The target was a GP-PDE (glycerophosphodiester phosphodiesterase) domain-containing protein from Actinomycetota, and the sequence used may represent just one of its domains.

Target sequence: MSGAFDALQVPERIASRRLVEAAHRGGKQVHVWTVNDPAAMRRLLDLGVDGIVSDRPDLLNEVVLGS

The site combined strand residues (His31 and Gly51 to Val53), loop residues (Asp50, Ser54 and Asp55) and a helical surface running from Pro57 toward Leu65. The binder was a 126-residue nanobody.

Starting binder: QVQLQESGGGLVQAGGSLRLSCAASGGTSRINTMAWFRQAPGKAREFAAGIRVYTGVTDYEDSVKGRFTISRDNAKNTMYLQMNSLKPEDTAVYYCAASRMYRLRLGRNPSDYDYWGKGTQVTVSS

The predicted pose of the binder on its target:
């Protein structure tokens, strides 16, 4: 099942649990950009965001694998 | 600006093999995912195979699974598609695509990809 047509493009500081839950209830994905700090990456993944754009995809992939 | 260039397409008889290459240049350190899509005459462009650049995790469309193998040479910034046991229905223009975005599920839609090559023709004769 793909819901890729509608996605909210949000900066890191606006992304919150409430925003993600509301977007998902509305059938939308949440994409966050640009996230370069590993702690922020971990927090956003824990919130359930669907996509992250980073200048450091190497660090992001380490966070994904090492969590 | 990321640029993608495919090569390796051609004419081959059914049961044969081809290897496609996609050379990436220009700001490639930020690419998270690369993929091959294909478009047969009169049909929509469809996902064939994808790979996460930093982990090597792969994904395949069911009709090519077991016959196609996607891989990447990190030193050359080049992605490959080894196509074995080719069938006439594999005839298509094959496109290389790349995305900056990490997605929890590897993207299979053309809209999930930011950069595209011009395509290379693969023709499989019976």
């Amino acid at each position: 099942m793909s819901g890729a047509f509608d996605a909210l493009q949000v900066p890191e500081r606006i992304a919150s649990r409430r925003l993600v839950e509301a977007a998902h209830r509305g059938g939308k994905q949440v994409h966050v950009w640009t996230v370069n700090d590993p702690a922020a990456m971990r927090r956003l993944l824990d919130l359930g965001v669907d996509g992250i754009v980073s200048d450091r995809p190497d660090l992001l992939n380490e966070v994904v694998l090492g969590s | 600006q990321v640029q993608l260039q495919e090569s390796g397409g051609g004419l081959v008889q059914a049961g044969g093999s081809l290897r496609l290459s996609c050379a990436a240049s220009g700001g490639t350190s930020r690419i998270n995912t690369m993929a091959w899509f294909r478009q047969a005459p009169g049909k929509a462009r469809e996902f064939a195979a994808g790979i996460r650049v930093y982990t090597g995790v792969t994904d395949y469309e069911d009709s090519v699974k077991g016959r196609f193998t996607i891989s990447r040479d990190n030193a050359k910034n080049t992605m490959y598609l080894q196509m074995n046991s080719l069938k006439p229905e594999d005839t298509a223009v094959y496109y290389c695509a790349a995305s900056r975005m990490y997605r929890l599920r590897l993207g299979r839609n053309p809209s999930d990809y930011d950069y595209w090559g011009k395509g290379t023709q693969v023709t499989v004769s019976s």

Residues are numbered sequentially along each chain, not by an antibody scheme. At the outset, the nanobody's CDR1 loop reached target Asp55, CDR2 lay against the helix, and CDR3 formed backbone hydrogen bonds with target Ile52 and Asp50. Every structure and binding outcome here came from prediction, not from experiment. Each round made substitutions in the best binder so far, called the baseline.

## Round 1: positions 29 and 109

The first variant combined p.Ser29Asp in CDR1 with p.Asn109Ser in CDR3. The original serine grazed target Pro57, and the asparagine grazed target Ala4. The pair was predicted to improve binding, and the variant became the baseline.

Asp29 stayed at the fringe of Pro57, Ser109 brushed target Ser2, and binder Tyr102 gained packing against target Leu45. That added hydrophobic contact may have helped, but neither substitution could be credited separately.

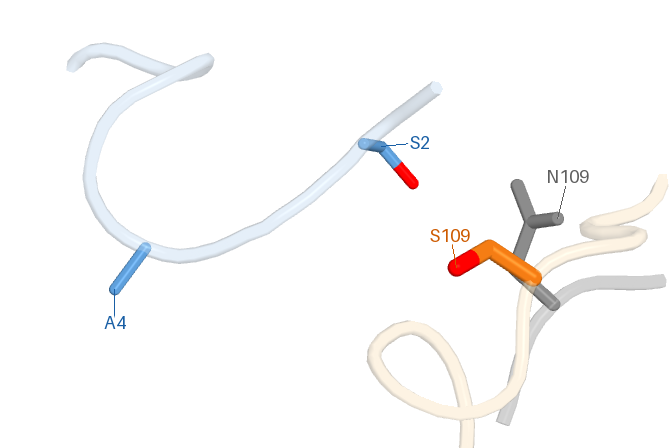
The p.Asn109Ser substitution near target Ser2 and Ala4, with the old side chain in gray, the new one in orange and target residues in blue. In every panel, a dashed line is a polar contact in that particular model; the discussion ignores those that don't recur across predictions.

## Round 2: positions 54 and 55

In CDR2, p.Tyr54Arg was paired with p.Thr55Asp. The tyrosine had rested on target Pro57, Asp58 and Asn61, and the threonine on target Leu65. The model suggested that the pair severely hindered recognition of the target, and the baseline stayed.

No reliable bound arrangement emerged. Losing a flat ring against the helix, or bringing a carboxylate near a leucine, could each have been costly.

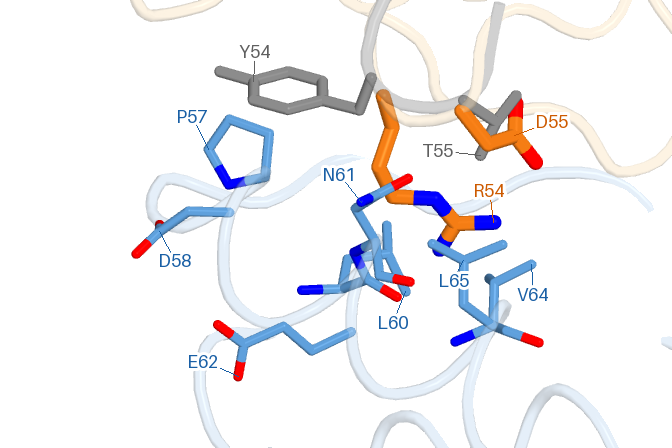
The p.Tyr54Arg and p.Thr55Asp variant laid onto the earlier pose, beside target Pro57, Asp58, Asn61 and Leu65.

## Round 3: positions 32 and 100

Next came p.Asn32Ile in CDR1 and p.Arg100Asn in CDR3. Asn32 had only skimmed target Pro57, whereas Arg100 formed a salt bridge with target Asp55. The variant's affinity was estimated to be far below the baseline's, and it was set aside.

The binder could not be placed with confidence. Asparagine is too short and lacks the charge to reproduce the salt bridge, a plausible cause, although the isoleucine may also have contributed.

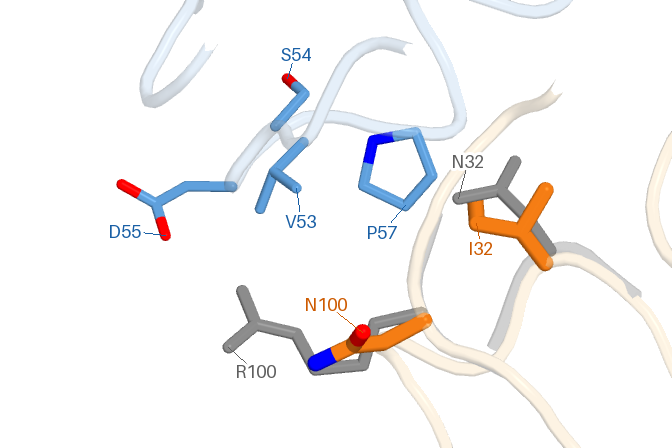
The p.Arg100Asn and p.Asn32Ile substitutions with target Val53, Ser54, Asp55 and Pro57.

## Round 4: position 100

The single substitution p.Arg100Glu reversed the charge of the residue paired with target Asp55. In the prediction, this binder underperformed the baseline and was not kept.

Glu100 made no stable contact with the target, and new packing of binder Thr55 on target Asn61 did not make up the difference. With only one substitution, this was more direct evidence that the salt bridge mattered.

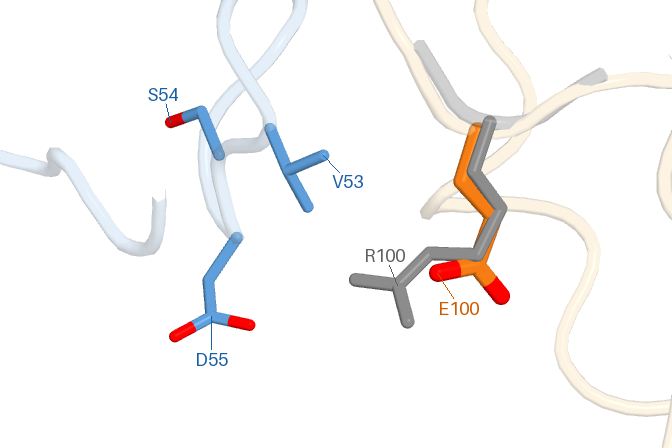
Target Val53, Ser54 and Asp55 around p.Arg100Glu.

## Round 5: position 101

The p.Met101Val substitution altered a CDR3 residue that lay against target His31, Gly51, Ile52 and Val53. According to the structural model, it greatly decreased binding, so methionine remained.

Valine kept these contacts except for Ile52. Binder Tyr102 also lost target Leu45, and binder Leu104 lost its backbone hydrogen bond with target Asp50. In this background, the shorter, branched side chain seemed to change how the surrounding loop was seated.

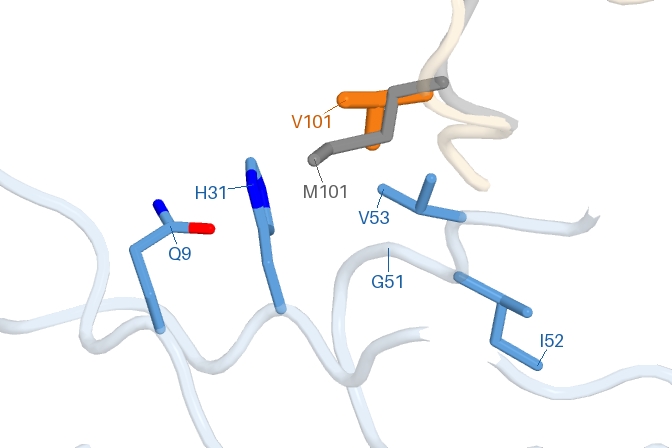
The p.Met101Val substitution against target His31, Gly51, Ile52 and Val53.

## Round 6: position 30

In CDR1, p.Arg30Lys replaced an arginine that both packed against target Asp55 and formed a salt bridge with it. Affinity was expected to stay about the same, and the baseline kept its arginine.

Lysine preserved both interactions. A long, positively charged side chain apparently sufficed here, with no special need for arginine's guanidinium group.

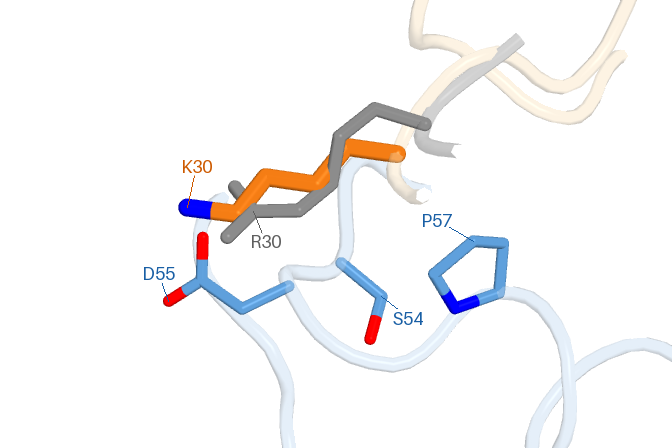
The p.Arg30Lys substitution beside target Ser54, Asp55 and Pro57.

## Round 7: position 100

With p.Arg100Pro, the CDR3 partner in the salt bridge to target Asp55 was changed again. This was predicted to weaken binding sharply and was not carried forward.

The model found no convincing complex. Proline removes the charge and also constrains the backbone, so it may have distorted CDR3 as well as breaking the ion pair.

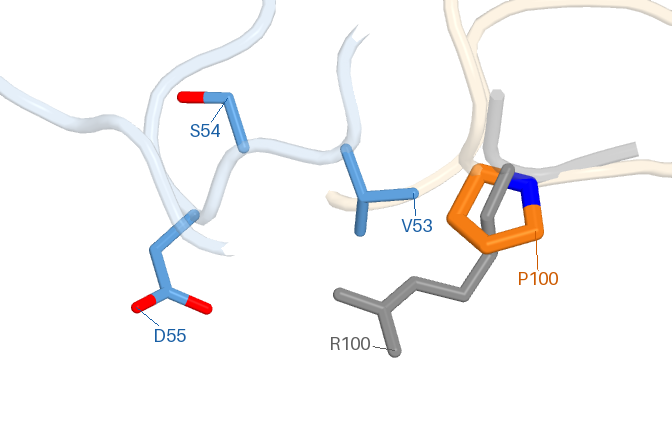
Target Val53, Ser54 and Asp55 around p.Arg100Pro.

## Round 8: position 55

The p.Thr55Ser substitution removed a methyl group from the CDR2 residue that packed on target Leu65. The model suggested that it greatly enhanced recognition of the target, and Ser55 entered the baseline.

Serine no longer packed on Leu65 and only brushed target Asn61, so the contacts did not explain the gain. Perhaps the unbranched side chain let CDR2 settle more comfortably beside the helix.

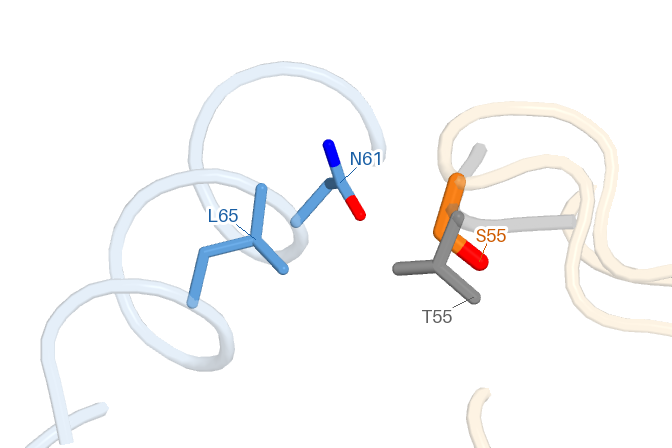
The p.Thr55Ser substitution near target Asn61 and Leu65.

## Round 9: positions 54, 55 and 100

This variant combined p.Tyr54Arg, p.Ser55Thr and p.Arg100Leu. Tyr54 had covered target Pro57, Asp58 and Asn61, and Ser55 had grazed Asn61. Arg100 had packed on target Val53 while pairing with target Asp55. Estimated affinity was much lower than the baseline's, and all three substitutions were discarded.

No dependable pose was obtained. The variant gave up the aromatic ring, the favored serine and a salt bridge at once, so the loss could not be apportioned.

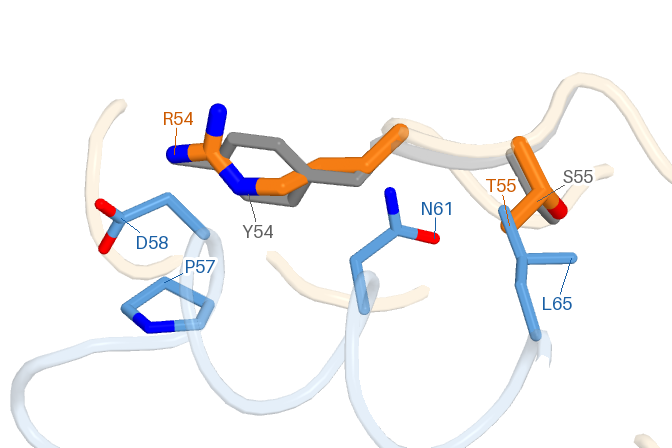
The p.Tyr54Arg and p.Ser55Thr substitutions with target Pro57, Asp58, Asn61 and Leu65.

## Round 10: position 52

The p.Arg52Lys substitution changed a CDR2 residue that had no persistent contact with the target. The resulting binder fell far short of the baseline in the prediction, and arginine was retained.

Although the charge was conserved, the model could no longer position the binder confidently. Target contacts offered no explanation. Arg52 may have supported the nanobody's own loops through hydrogen bonds that lysine could not reproduce.

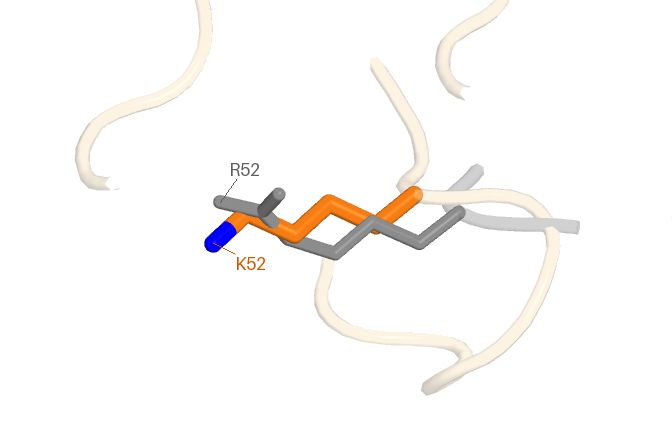
The p.Arg52Lys substitution, with no target residue close enough to be drawn.

## Round 11: positions 52 and 109

Here p.Arg52Lys was accompanied by p.Ser109Asn, a return to the starting residue. Neither Arg52 nor Ser109 touched the target consistently in the baseline. According to the structural model, the pair strongly decreased binding, and the baseline was unchanged.

The pose was again uncertain. Lys52 alone had produced the same result, so this round revealed little about position 109.

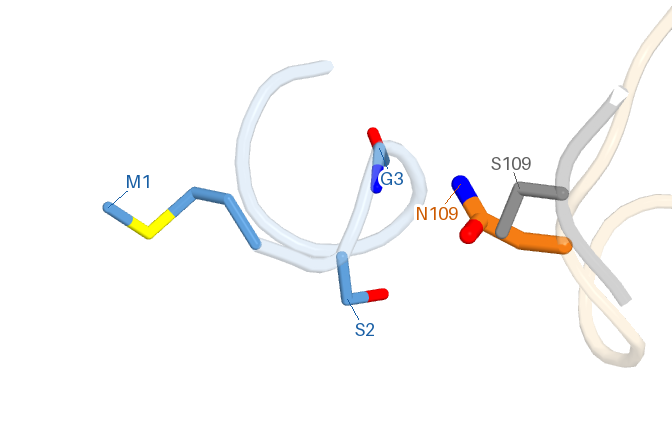
The p.Ser109Asn substitution near target Met1, Ser2 and Gly3.

## Round 12: position 103

In CDR3, p.Arg103Pro replaced a residue in only glancing contact with target His31, Asp50 and Gly51. Affinity was expected to drop steeply, and the proline was not adopted.

No credible binding geometry remained. Position 103 lay between binder Tyr102 and Leu104, which both bonded to the target through their backbones. Proline, rigid and lacking an amide hydrogen, may have disrupted this strand-like pairing.

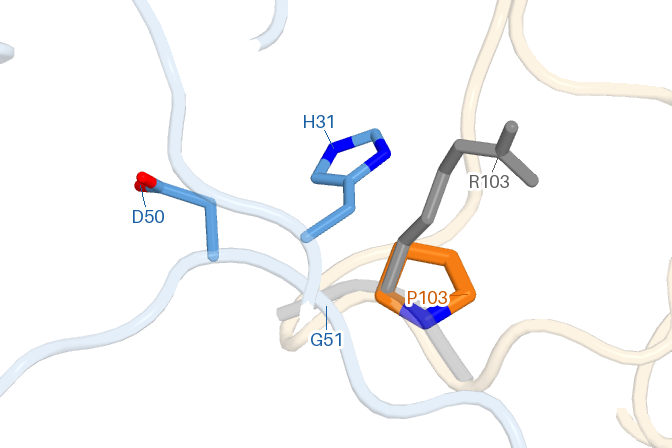
The p.Arg103Pro substitution beside target His31, Asp50 and Gly51.

## Round 13: positions 52 and 101

This round joined p.Arg52Lys to p.Met101Val. The arginine had no lasting target contact, while the methionine packed on target His31, Gly51 and Val53. The combination was predicted to weaken binding greatly and was dropped.

The complex could not be modelled with confidence. Each substitution had already fared poorly alone, and neither appeared to compensate for the other.

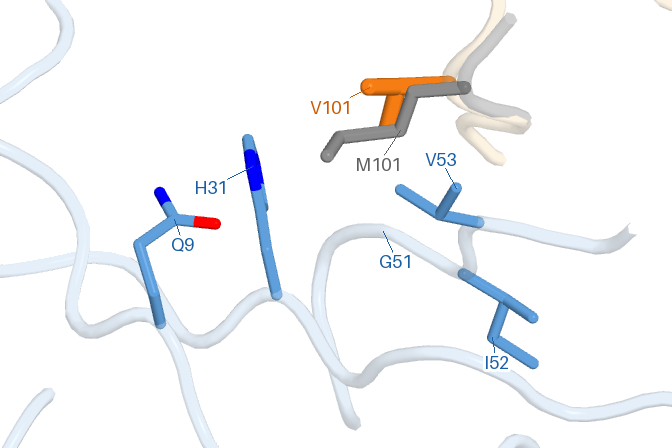
The p.Met101Val substitution with target His31, Gly51, Ile52 and Val53.

## Round 14: positions 29, 100 and 101

The substitutions were p.Asp29Tyr, p.Arg100Lys and p.Met101Val. Beforehand, Asp29 skimmed target Pro57, Arg100 engaged target Val53 and Asp55, and Met101 rested on target His31, Gly51 and Val53. The model suggested that the three together badly hindered recognition, leaving the baseline in place.

Tyr29 packed on target Asp55, while Lys100 lay against target Trp33 and made no salt bridge. Val101 kept methionine's contacts, but the Tyr102 contact with target Leu45 and the Leu104 bond with target Asp50 disappeared, as in round 5. Positive charge at position 100 thus did not guarantee the ion pair, though the cause of the decline was not isolated.

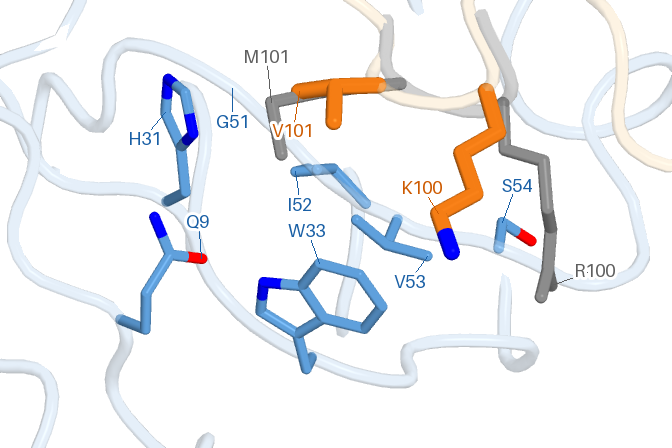
The p.Met101Val and p.Arg100Lys substitutions among target His31, Trp33, Gly51, Val53 and Ser54.

## Round 15: positions 32, 101 and 104

This variant carried p.Asn32Asp, p.Met101Val and p.Leu104Lys. Asn32 had grazed target Pro57, Met101 had packed on target His31, Gly51 and Val53, and Leu104 had shared a backbone hydrogen bond with target Asp50. Its affinity was estimated to be higher than the baseline's, and all three substitutions were carried forward.

Asp32 and Val101 retained their predecessors' contacts, while Lys104 had no stable target contact. Binder Arg100 gained a hydrogen bond to the backbone of target Ser54. The accompanying substitutions may have let CDR3 settle in a way that accommodated valine, but none could be credited individually. Valine's earlier poor showings evidently depended on context.

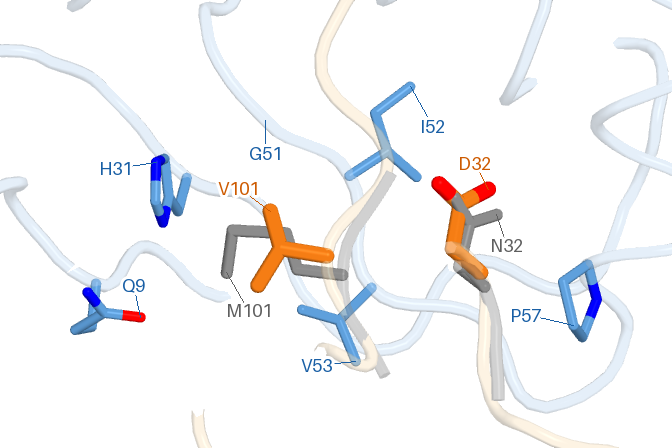
The p.Met101Val and p.Asn32Asp substitutions with target His31, Gly51, Val53 and Pro57.

## Round 16: positions 54 and 103

The p.Tyr54Phe substitution was paired with p.Arg103Tyr. Tyr54 had packed on target Pro57, Asp58 and Asn61, and its backbone had hydrogen-bonded to Asn61. Arg103 had lightly touched target His31 and Asp50. This binder was predicted to underperform the baseline by a wide margin and was not kept.

Phe54 preserved the packing but not the hydrogen bond. Tyr103 packed on target His31, which binder Val101 no longer touched, and binder Arg100 lost its contacts with target Val53 and Ser54. The new ring at 103 may have crowded CDR3 out of place, although the effect of Phe54 could not be separated.

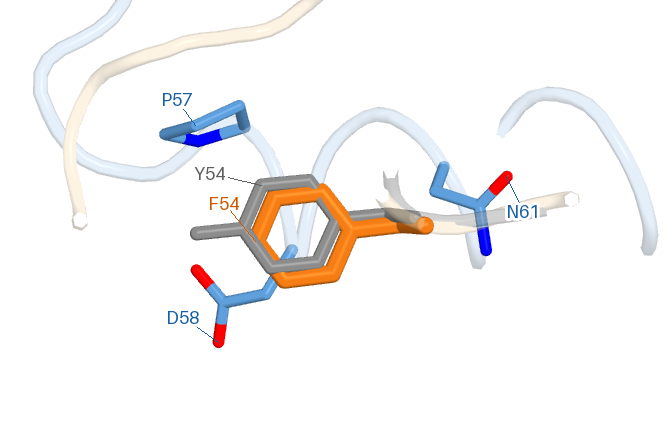
The p.Tyr54Phe substitution against target Pro57, Asp58 and Asn61.

## The resulting design

The best design overall came from round 15 and carried p.Ser29Asp, p.Asn32Asp, p.Thr55Ser, p.Met101Val, p.Leu104Lys and p.Asn109Ser. It was predicted to bind far better than the starting nanobody, with a confidently modelled interface.

Final binder: QVQLQESGGGLVQAGGSLRLSCAASGGTDRIDTMAWFRQAPGKAREFAAGIRVYSGVTDYEDSVKGRFTISRDNAKNTMYLQMNSLKPEDTAVYYCAASRVYRKRLGRSPSDYDYWGKGTQVTVSS

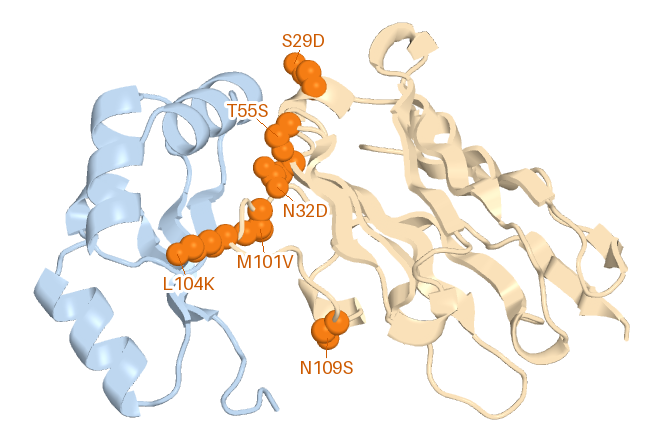
The whole final complex, with the target in pale blue, the binder in pale orange and the side chains that differ from the start as orange spheres.

## What this target wants from a binder

The predictions favored two positive side chains at target Asp55. Binder position 30 accepted arginine or lysine. Position 100 did best as arginine, which also packed on target Val53 and bonded to the backbone of target Ser54.

Along the target's strands, the models favored a hydrophobic residue at binder position 101 over His31, Gly51 and Val53, with valine succeeding only alongside Asp32 and Lys104. Binder Tyr102, never varied, paired its backbone with target Ile52 and packed against Leu45, Leu60 and Val64. At the helix, the favored arrangement was binder Tyr54 on Pro57, Asp58 and Asn61, with a small serine next to it at 55.

The predictions argued against replacing Arg100, putting proline at 100 or 103, and exchanging Arg52 for lysine despite its lack of steady target contact. Arginine at 54, and Phe54 with Tyr103, were also disfavored, though they were seen only in combined variants.